# Minibinder variants against Opisthorchiidae profilin

The target was profilin from Opisthorchiidae.

Target sequence: MSDAWTQQCQQYLTKYPALKCLAITSLDGTIYGNSDATEFPLDQAFMKQVFASMKGDPASSIPLAGEKYMCLRSSPDCWLGRKEKKAIFVYPCRTIAVVGLSQDTESANNTSNGSDSVARLAELYMKSNY

Starting minibinder: SNLTRAEWKEKFEADTEELSGRSLAKPARLGVRSAAGQRVTDRFIEFYDQLYNHYDAGDMASYDRVLAEAQRLVQ

Computed backbone of the complex, before any changes:
């Protein structure tokens, strides 16, 4: 059985077609749930580097599974990284972070809608006191 | 001379990483999370997409023009 967080990621993913994958982490980068760990091999080391970048001097790139994600936005409320047509979005809440992966296709640029989707889900969790 | 696909990819990654590092240093100088810093960040998202598209198409002349423009922005 997948844990309850993973099931929630998979359920919310159907609501946000611009996102390929969703994950939920603690604010220290512990992975609570991941909709597809094969497609989105998110780990704590990556998340800790993202959070450090958001708090201080931002890193120009952060590696995940042998791919460098170039940092295109780093502020306390949002981190955005790109690797070619893939994008990762990180939106912290009070106790968790909502993390999304998008991938552009020939017919769709999913970066803007993907970022909006993760922001909206983070807002829902904030309203639920996460 | 012409670059192989692998050499092109390495150049694209190096160029975008250098631009990102210089762009991110500027928001700290303009004030954390300022509107001016945010506009610079949004401009680099546009540059990344343009550079990627020219790299993917093998259009070195257009790539070099966009790279030079992005480099001027971060001076």
């Amino acid at each position: 059985m997948s844990d309850a967080w993973t099931q929630q990621c998979q359920q919310y993913l159907t609501k946000y077609p611009a996102l390929k994958c969703l994950a939920i982490t603690s604010l220290d980068g512990t992975i609570y749930g991941n909709s597809d760990a094969t497609e989105f091999p998110l780990d704590q080391a990556f998340m800790k580097q993202v959070f450090a970048s958001m708090k201080g001097d931002p890193a120009s790139s952060i590696p995940l599974a042998g791919e460098k994600y170039m940092c295109l936005r780093s502020s306390p409320d949002c981190w955005l990284g790109r690797k070619e047509k893939k994008a990762i979005f990180v939106y912290p809440c009070r106790t968790i972070a909502v993390v999304g992966l998008s991938q552009d296709t020939e017919s769709a640029n999913n970066t803007s809608n993907g970022s909006d989707s993760v922001a909206r889900l983070a807002e829902l969790y904030m309203k639920s006191n996460y | 001379s012409n670059l192989t696909r692998a050499e092109w990819k390495e150049k694209f990654e190096a160029d975008t990483e250098e631009l990102s590092g210089r762009s991110l240093a500027k928001p700290a100088r303009l004030g954390v999370r300022s509107a001016a810093g945010q506009r610079v960040t949004d401009r680099f998202i546009e540059f990344y997409d343009q550079l990627y598209n020219h790299y993917d198409a093998g259009d070195m002349a257009s790539y070099d023009r966009v790279l030079a423009e992005a480099q001027r922005l971060v001076q």

All structures and effects described here came from computational prediction, and none was confirmed by experiment.

## Helix 2 and the charged residues of helix 1

The binder mutations Q38Y and Y55K, both in helix 2, together reduced predicted binding relative to the starting design. Q38 had only grazed target R73, and the tyrosine packed against it, while K55 gave up a faint contact with target E84. Binder I45 reached target T111, but binder Y48 lost its packing on target L72, which may have outweighed the additions.

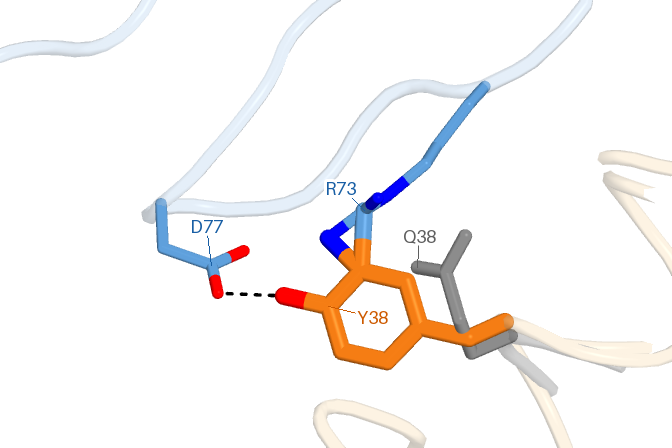
Q38Y near target R73 and D77, with the old binder laid onto the new pose; in close-ups the old side chain is gray, the new one orange and target residues blue. Here and below, any dashes link polar atoms that lie close in one sampled model; the text follows the consensus of the predictions, so the two can differ.

A variant carrying E13R, S20G, Q38E and D49M was expected to be a much weaker binder, and it had no reliable placement on the target. Binder E13 and D49 had formed salt bridges with target K83 and R82, and binder S20 had hydrogen-bonded to the target backbone. The new side chains could supply none of these bonds, though no single mutation could be blamed.

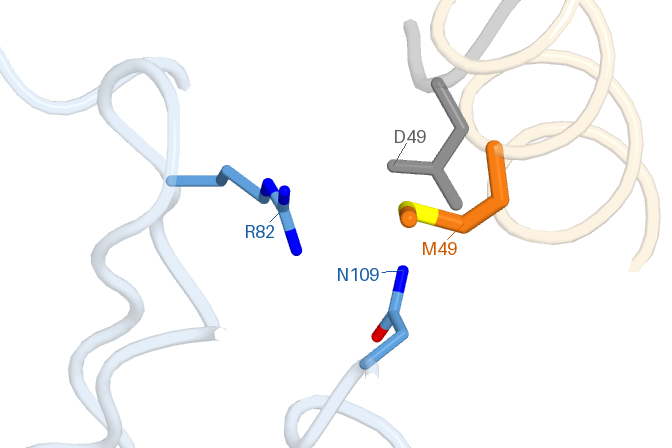
D49M with target R82 and N109.

Pairing E13I with Y55K gave a large predicted loss, with no dependable pose. E13, in helix 1, had lain against target M70 while pairing with target K83. Isoleucine offered a nonpolar surface but no charge, a plausible cost alongside the change at the marginal Y55.

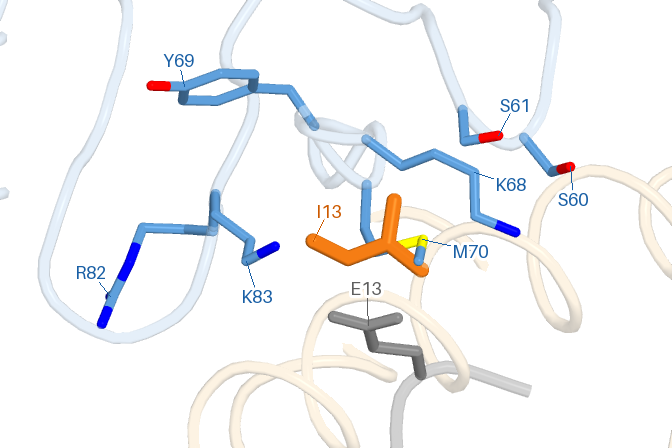
E13I near target K68, M70 and K83, with the variant laid onto the earlier pose.

With E17K and Y52L, the binder was predicted to bind far worse, and its position became uncertain. Binder E17 had hydrogen-bonded to target S61, packed on M70 and formed a salt bridge with K68, so a lysine there would face a like charge. Leucine also shortened the side chain that had rested on target E84 and K85.

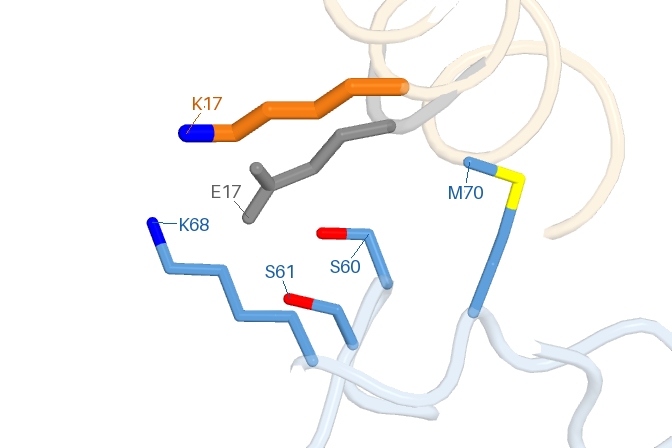
E17K with target S60, S61, K68 and M70.

## The nonpolar patches and their borders

L24I with Y48K scored far below the starting design and yielded no trustworthy pose. Binder Y48 had covered target M70, L72, R82 and E84 and hydrogen-bonded to the E84 backbone. Lysine probably suited this site poorly, lacking the ring and bringing positive charge near R82. Isoleucine also reshaped the side chain that had fitted against target P58 and C71.

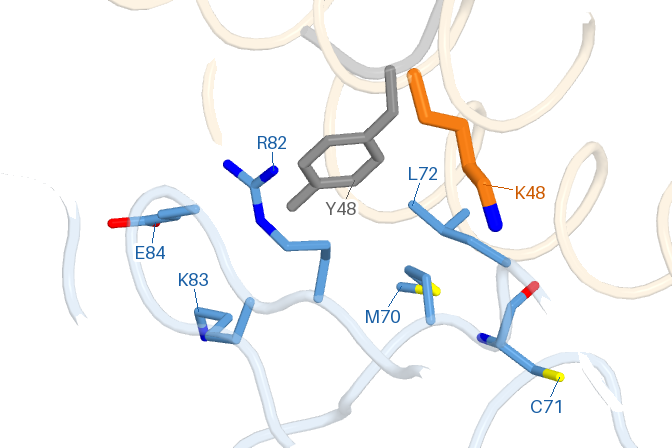
Y48K near target M70, L72, R82 and E84, with the variant laid onto the earlier pose.

Predicted binding fell sharply with E13P and Q38H, and the complex could not be modelled with confidence. Proline removed the acid that had paired with target K83, and it tends to disrupt a helix from within. That seemed a likelier cause than the change at binder Q38, which had hardly met the target.

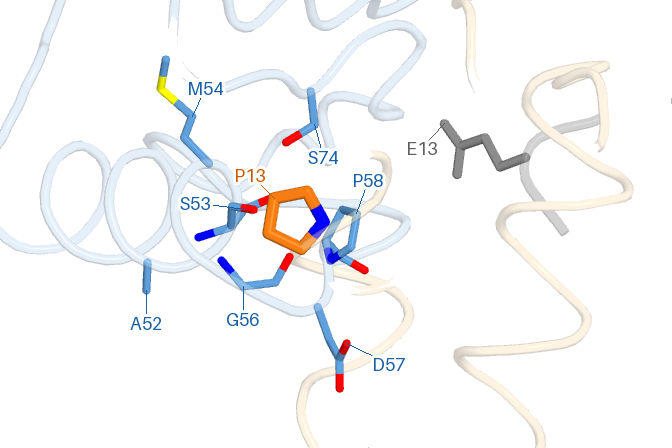
E13P near target A52, S53, M54 and P58, with the variant laid onto the earlier pose.

Q38H combined with I45L left predicted binding essentially unchanged. Histidine brushed target R73 much as glutamine had. In helix 2, leucine kept the isoleucine's contact with target L72 and also reached R82 and T111, so this site appeared to accept either nonpolar shape. The starting design remained the best design so far.

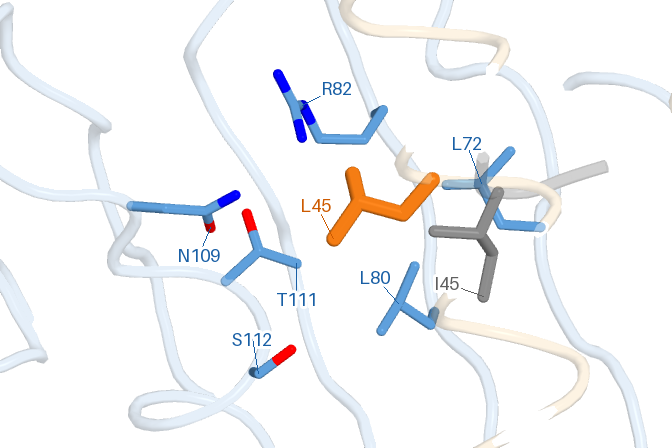
I45L with target L72, L80, R82 and T111.

## Polar contacts and positions off the interface

The S20G and R33N variant was predicted to bind worse, and its pose was unreliable. Binder S20 had hydrogen-bonded to the backbone of target S60 and C71, whereas R33, in a binder loop, had made no lasting contact. Glycine lacks the hydroxyl and makes helices more flexible, so it was the likelier source of the loss.

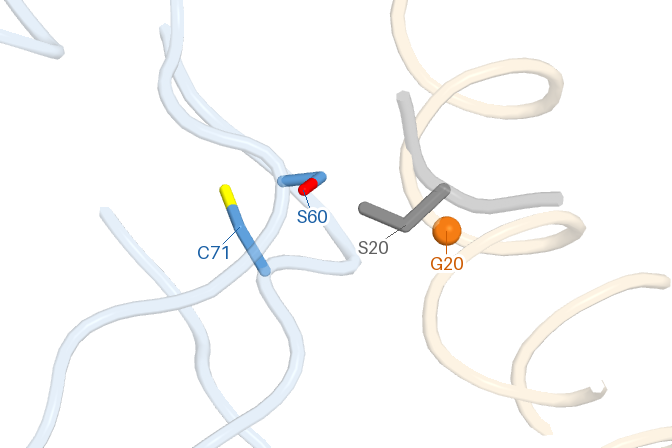
S20G with target S60 and C71.

Two conservative mutations, E13Q and D49E, produced a predicted loss. Binder Q13 only skimmed target M70 and K83, with no salt bridge. Binder E49 kept its charge but no longer paired with target R82 and merely grazed N109. This suggested that side-chain length mattered as well as charge, although the two effects were not separated.

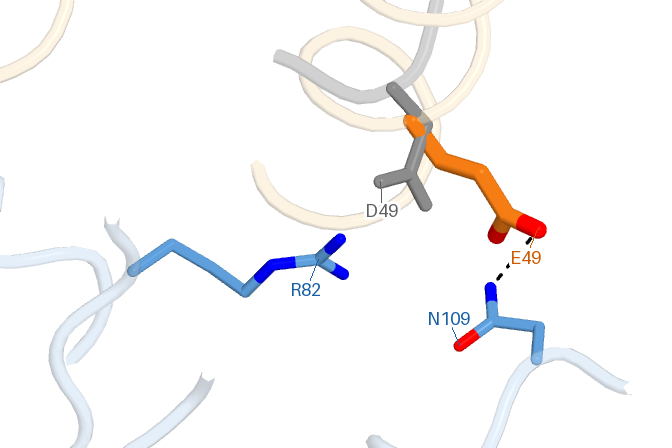
D49E with target R82 and N109.

A35P and Q50E together improved predicted binding, and this variant became the best design so far. Neither helix 2 position touched the target steadily before or after, so their contacts did not explain the gain. Proline is often well accepted near the start of a helix and may have steadied the binder's shape.

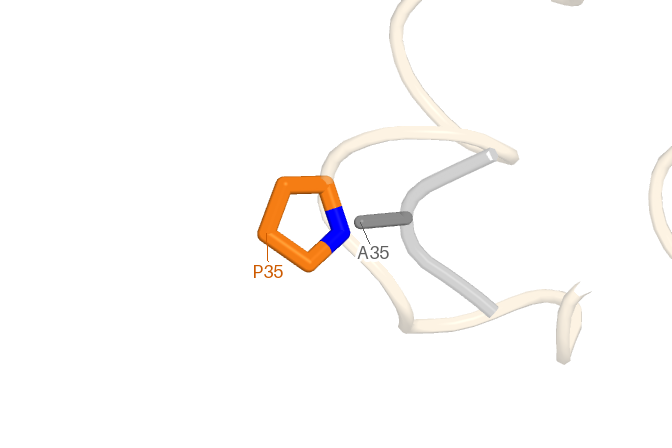
A35P, with no target residue close enough to be drawn.

## The contact faces of both helices

Adding E17D, S20A, L24F and T41I to the best design so far caused a large predicted loss and left no credible pose. Aspartate shortened the reach toward target K68, and alanine removed the hydroxyl that had bonded to the target backbone. Phenylalanine added bulk against target P58 and C71, and isoleucine replaced a small polar residue on target R73. Any of these could have contributed.

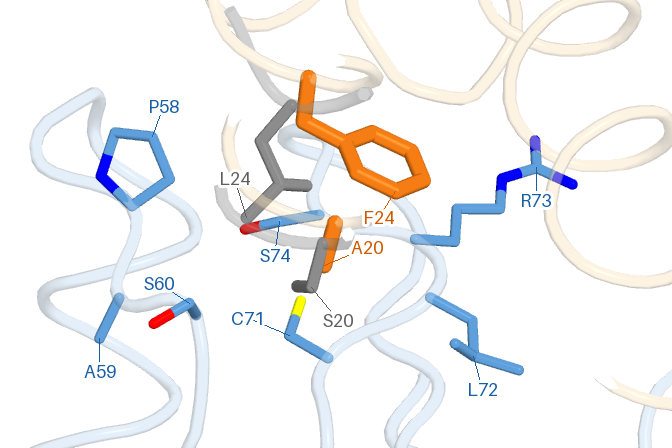
L24F and S20A near target P58, S60 and C71, with the variant laid onto the earlier pose.

The variant with E17N and Y48F was expected to be a far weaker binder, with no settled placement. Asparagine was shorter than binder E17 and could not form its salt bridge with target K68. Phenylalanine kept the ring of binder Y48 but lacked the hydroxyl for bonding to the backbone of target E84.

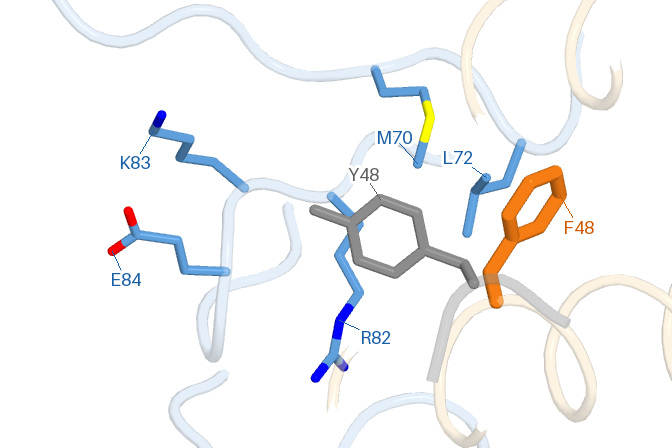
Y48F with target M70, L72, R82 and E84.

R33V, Y48F, D49M and Y52R together scored far below the best design so far, again without a reliable pose. Binder R33 had only brushed target D77, but the other mutations struck an extensive helix 2 contact. They removed the Y48 hydroxyl and the D49 bonds to target R82 and N109, and put a positive charge where Y52 had met target K85.

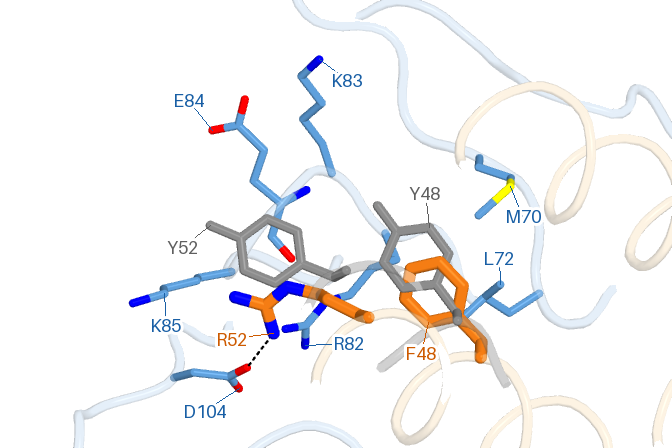
Y48F and Y52R with target R82, K83, E84 and K85.

## The binder's body and the face of helix 2

A predicted gain followed W8R, F47L, N53R and M60I, and all four were carried forward in the best design so far. Spread over the binder's three helices, none of the new residues contacted the target steadily, and position 53 lost a faint touch on target K85. Binder K9 gained a salt bridge with target E84, hinting at an indirect adjustment that could not be traced to one mutation.

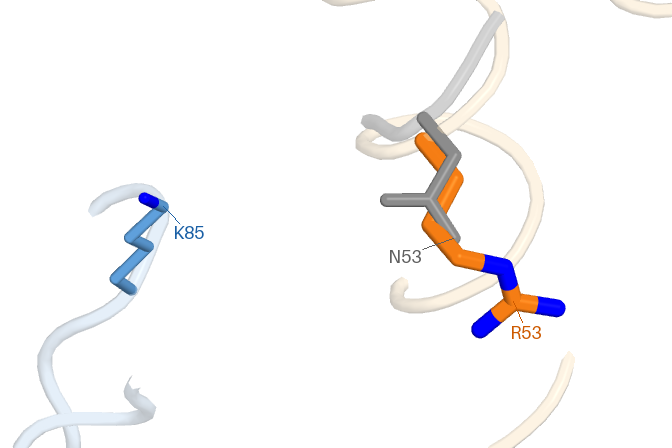
N53R with target K85.

Predicted binding was greatly reduced by F44L and Y48K, and the binder's placement was unresolved. Both binder rings had packed on target L72, and Y48 had also covered target M70 and R82. Replacing them with a smaller leucine and a charged lysine probably left this patch poorly covered.

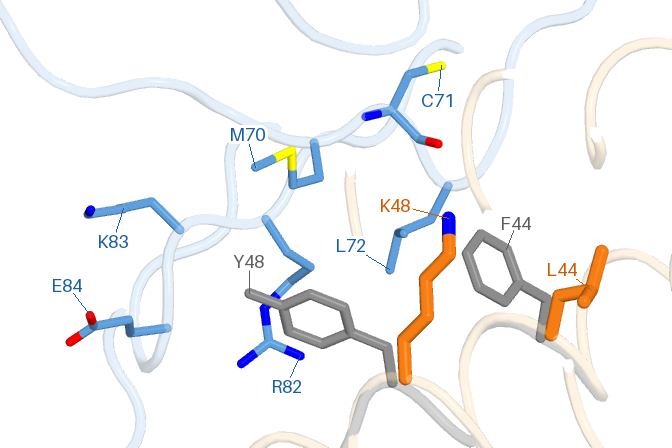
Y48K and F44L near target M70, L72 and R82, with the variant laid onto the earlier pose.

With L24S and D49Y, the design was predicted to bind much worse. The small serine still touched target P58 but lost C71. Tyrosine packed on target N109 in place of the aspartate's hydrogen bond there and its salt bridge with R82. Binder S20 and Y48 also lost their bonds to the backbone of target S60 and E84, suggesting a looser fit along both helices.

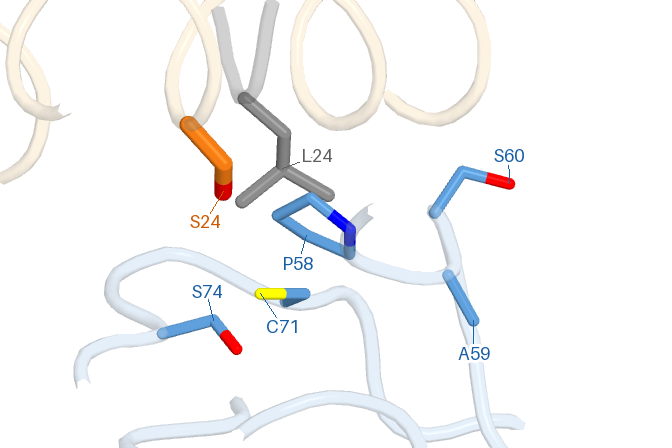
L24S with target P58, S60 and C71.

## Around target R73 and M70

P27V with Q38E was expected to be a much stronger binder and became the best design so far. Binder Q38 had made no steady contact, whereas E38 formed a salt bridge with target R73. V27 stayed off the interface, but replacing a proline may have favored helix 1. Binder I45 also gained packing on target L80, while binder E17 lost a hydrogen bond to target S60.

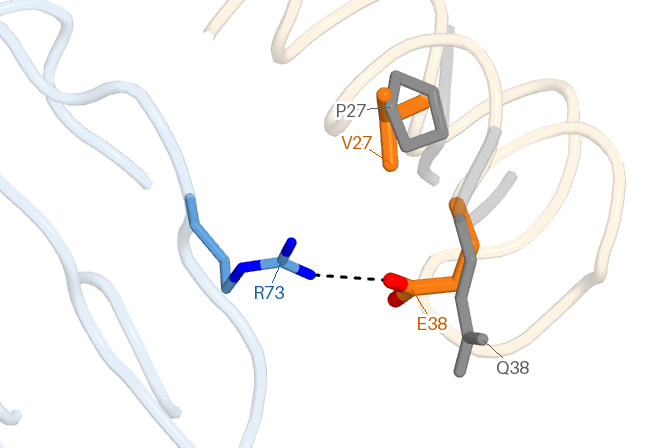
Q38E and P27V with target R73.

T16V and E17Y scored about level with the best design so far and were not kept. Valine turned a light touch on target M70 into packing. Tyrosine gave up the bonds to target K68 and S61 but lay across S60, S61 and M70. Binder G21 gained a backbone hydrogen bond to target S60, and binder Y48 lost contact with M70. The new contacts may have offset the lost ones, so the K68 salt bridge appeared replaceable in this pairing.

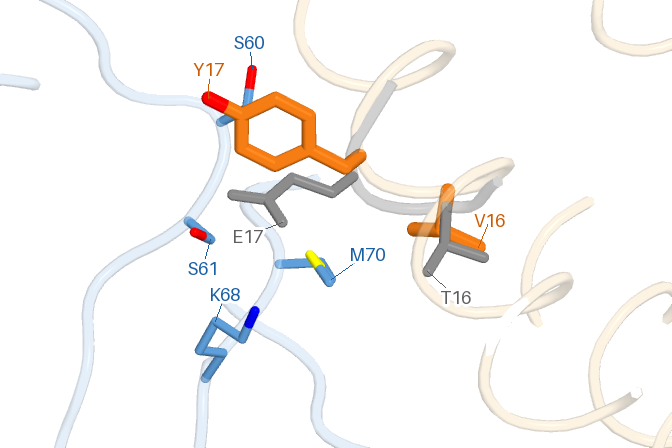
E17Y and T16V with target S60, S61, K68 and M70.

E38Q and T41S made no appreciable difference to predicted binding and were not carried forward. Glutamine lost the salt bridge and only grazed target R73, while serine packed on it as threonine had. Binder E17 regained its bond to target S60, binder Y48 packed on target E84, and binder I45 lost target L80. The E38 salt bridge therefore seemed unlikely to explain the earlier gain alone, which pointed to a role for P27V.

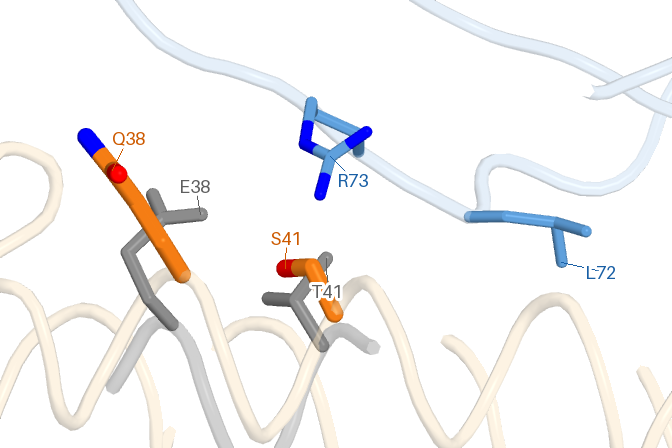
T41S and E38Q with target L72 and R73.

## What the predictions favor

The best design overall carried W8R, P27V, A35P, Q38E, F47L, Q50E, N53R and I60 in place of M60. It was predicted to bind far better than the starting design, with a confidently modelled interface.

Final sequence: SNLTRAERKEKFEADTEELSGRSLAKVARLGVRSPAGERVTDRFIELYDELYRHYDAGDIASYDRVLAEAQRLVQ

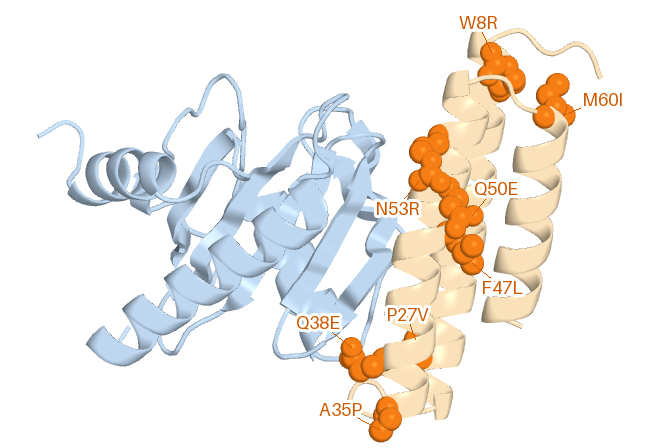
The final complex, with the target pale blue, the binder pale orange and side chains that differ from the start shown as orange spheres.

The predictions favored nonpolar cover for the target's exposed strands. Binder F44, I45 and Y48 gathered around target L72, binder L24 fitted against target P58 and C71, and binder Y52 rested on target E84 and K85. Leucine also served at position 45. Binder S20 and Y48 supplied hydroxyls for the target backbone, and every variant that replaced either had reduced predicted binding, though always with other mutations present.

Around this core, the models favored acids facing the target's basic residues, especially binder E13 for target K83 and the short D49 for target R82. Binder E17 paired with target K68, although tyrosine was tolerated alongside V16. Binder E38 and D42 met target R73, where the E38 charge appeared optional and either threonine or serine suited position 41.

The predictions argued against positive charges at binder positions 13, 17, 48 and 52, against proline or glycine within helix 1, and against reshaping L24, though these were all judged in combinations. Every predicted gain came from keeping the main contacts and changing positions with little or no previous contact with the target.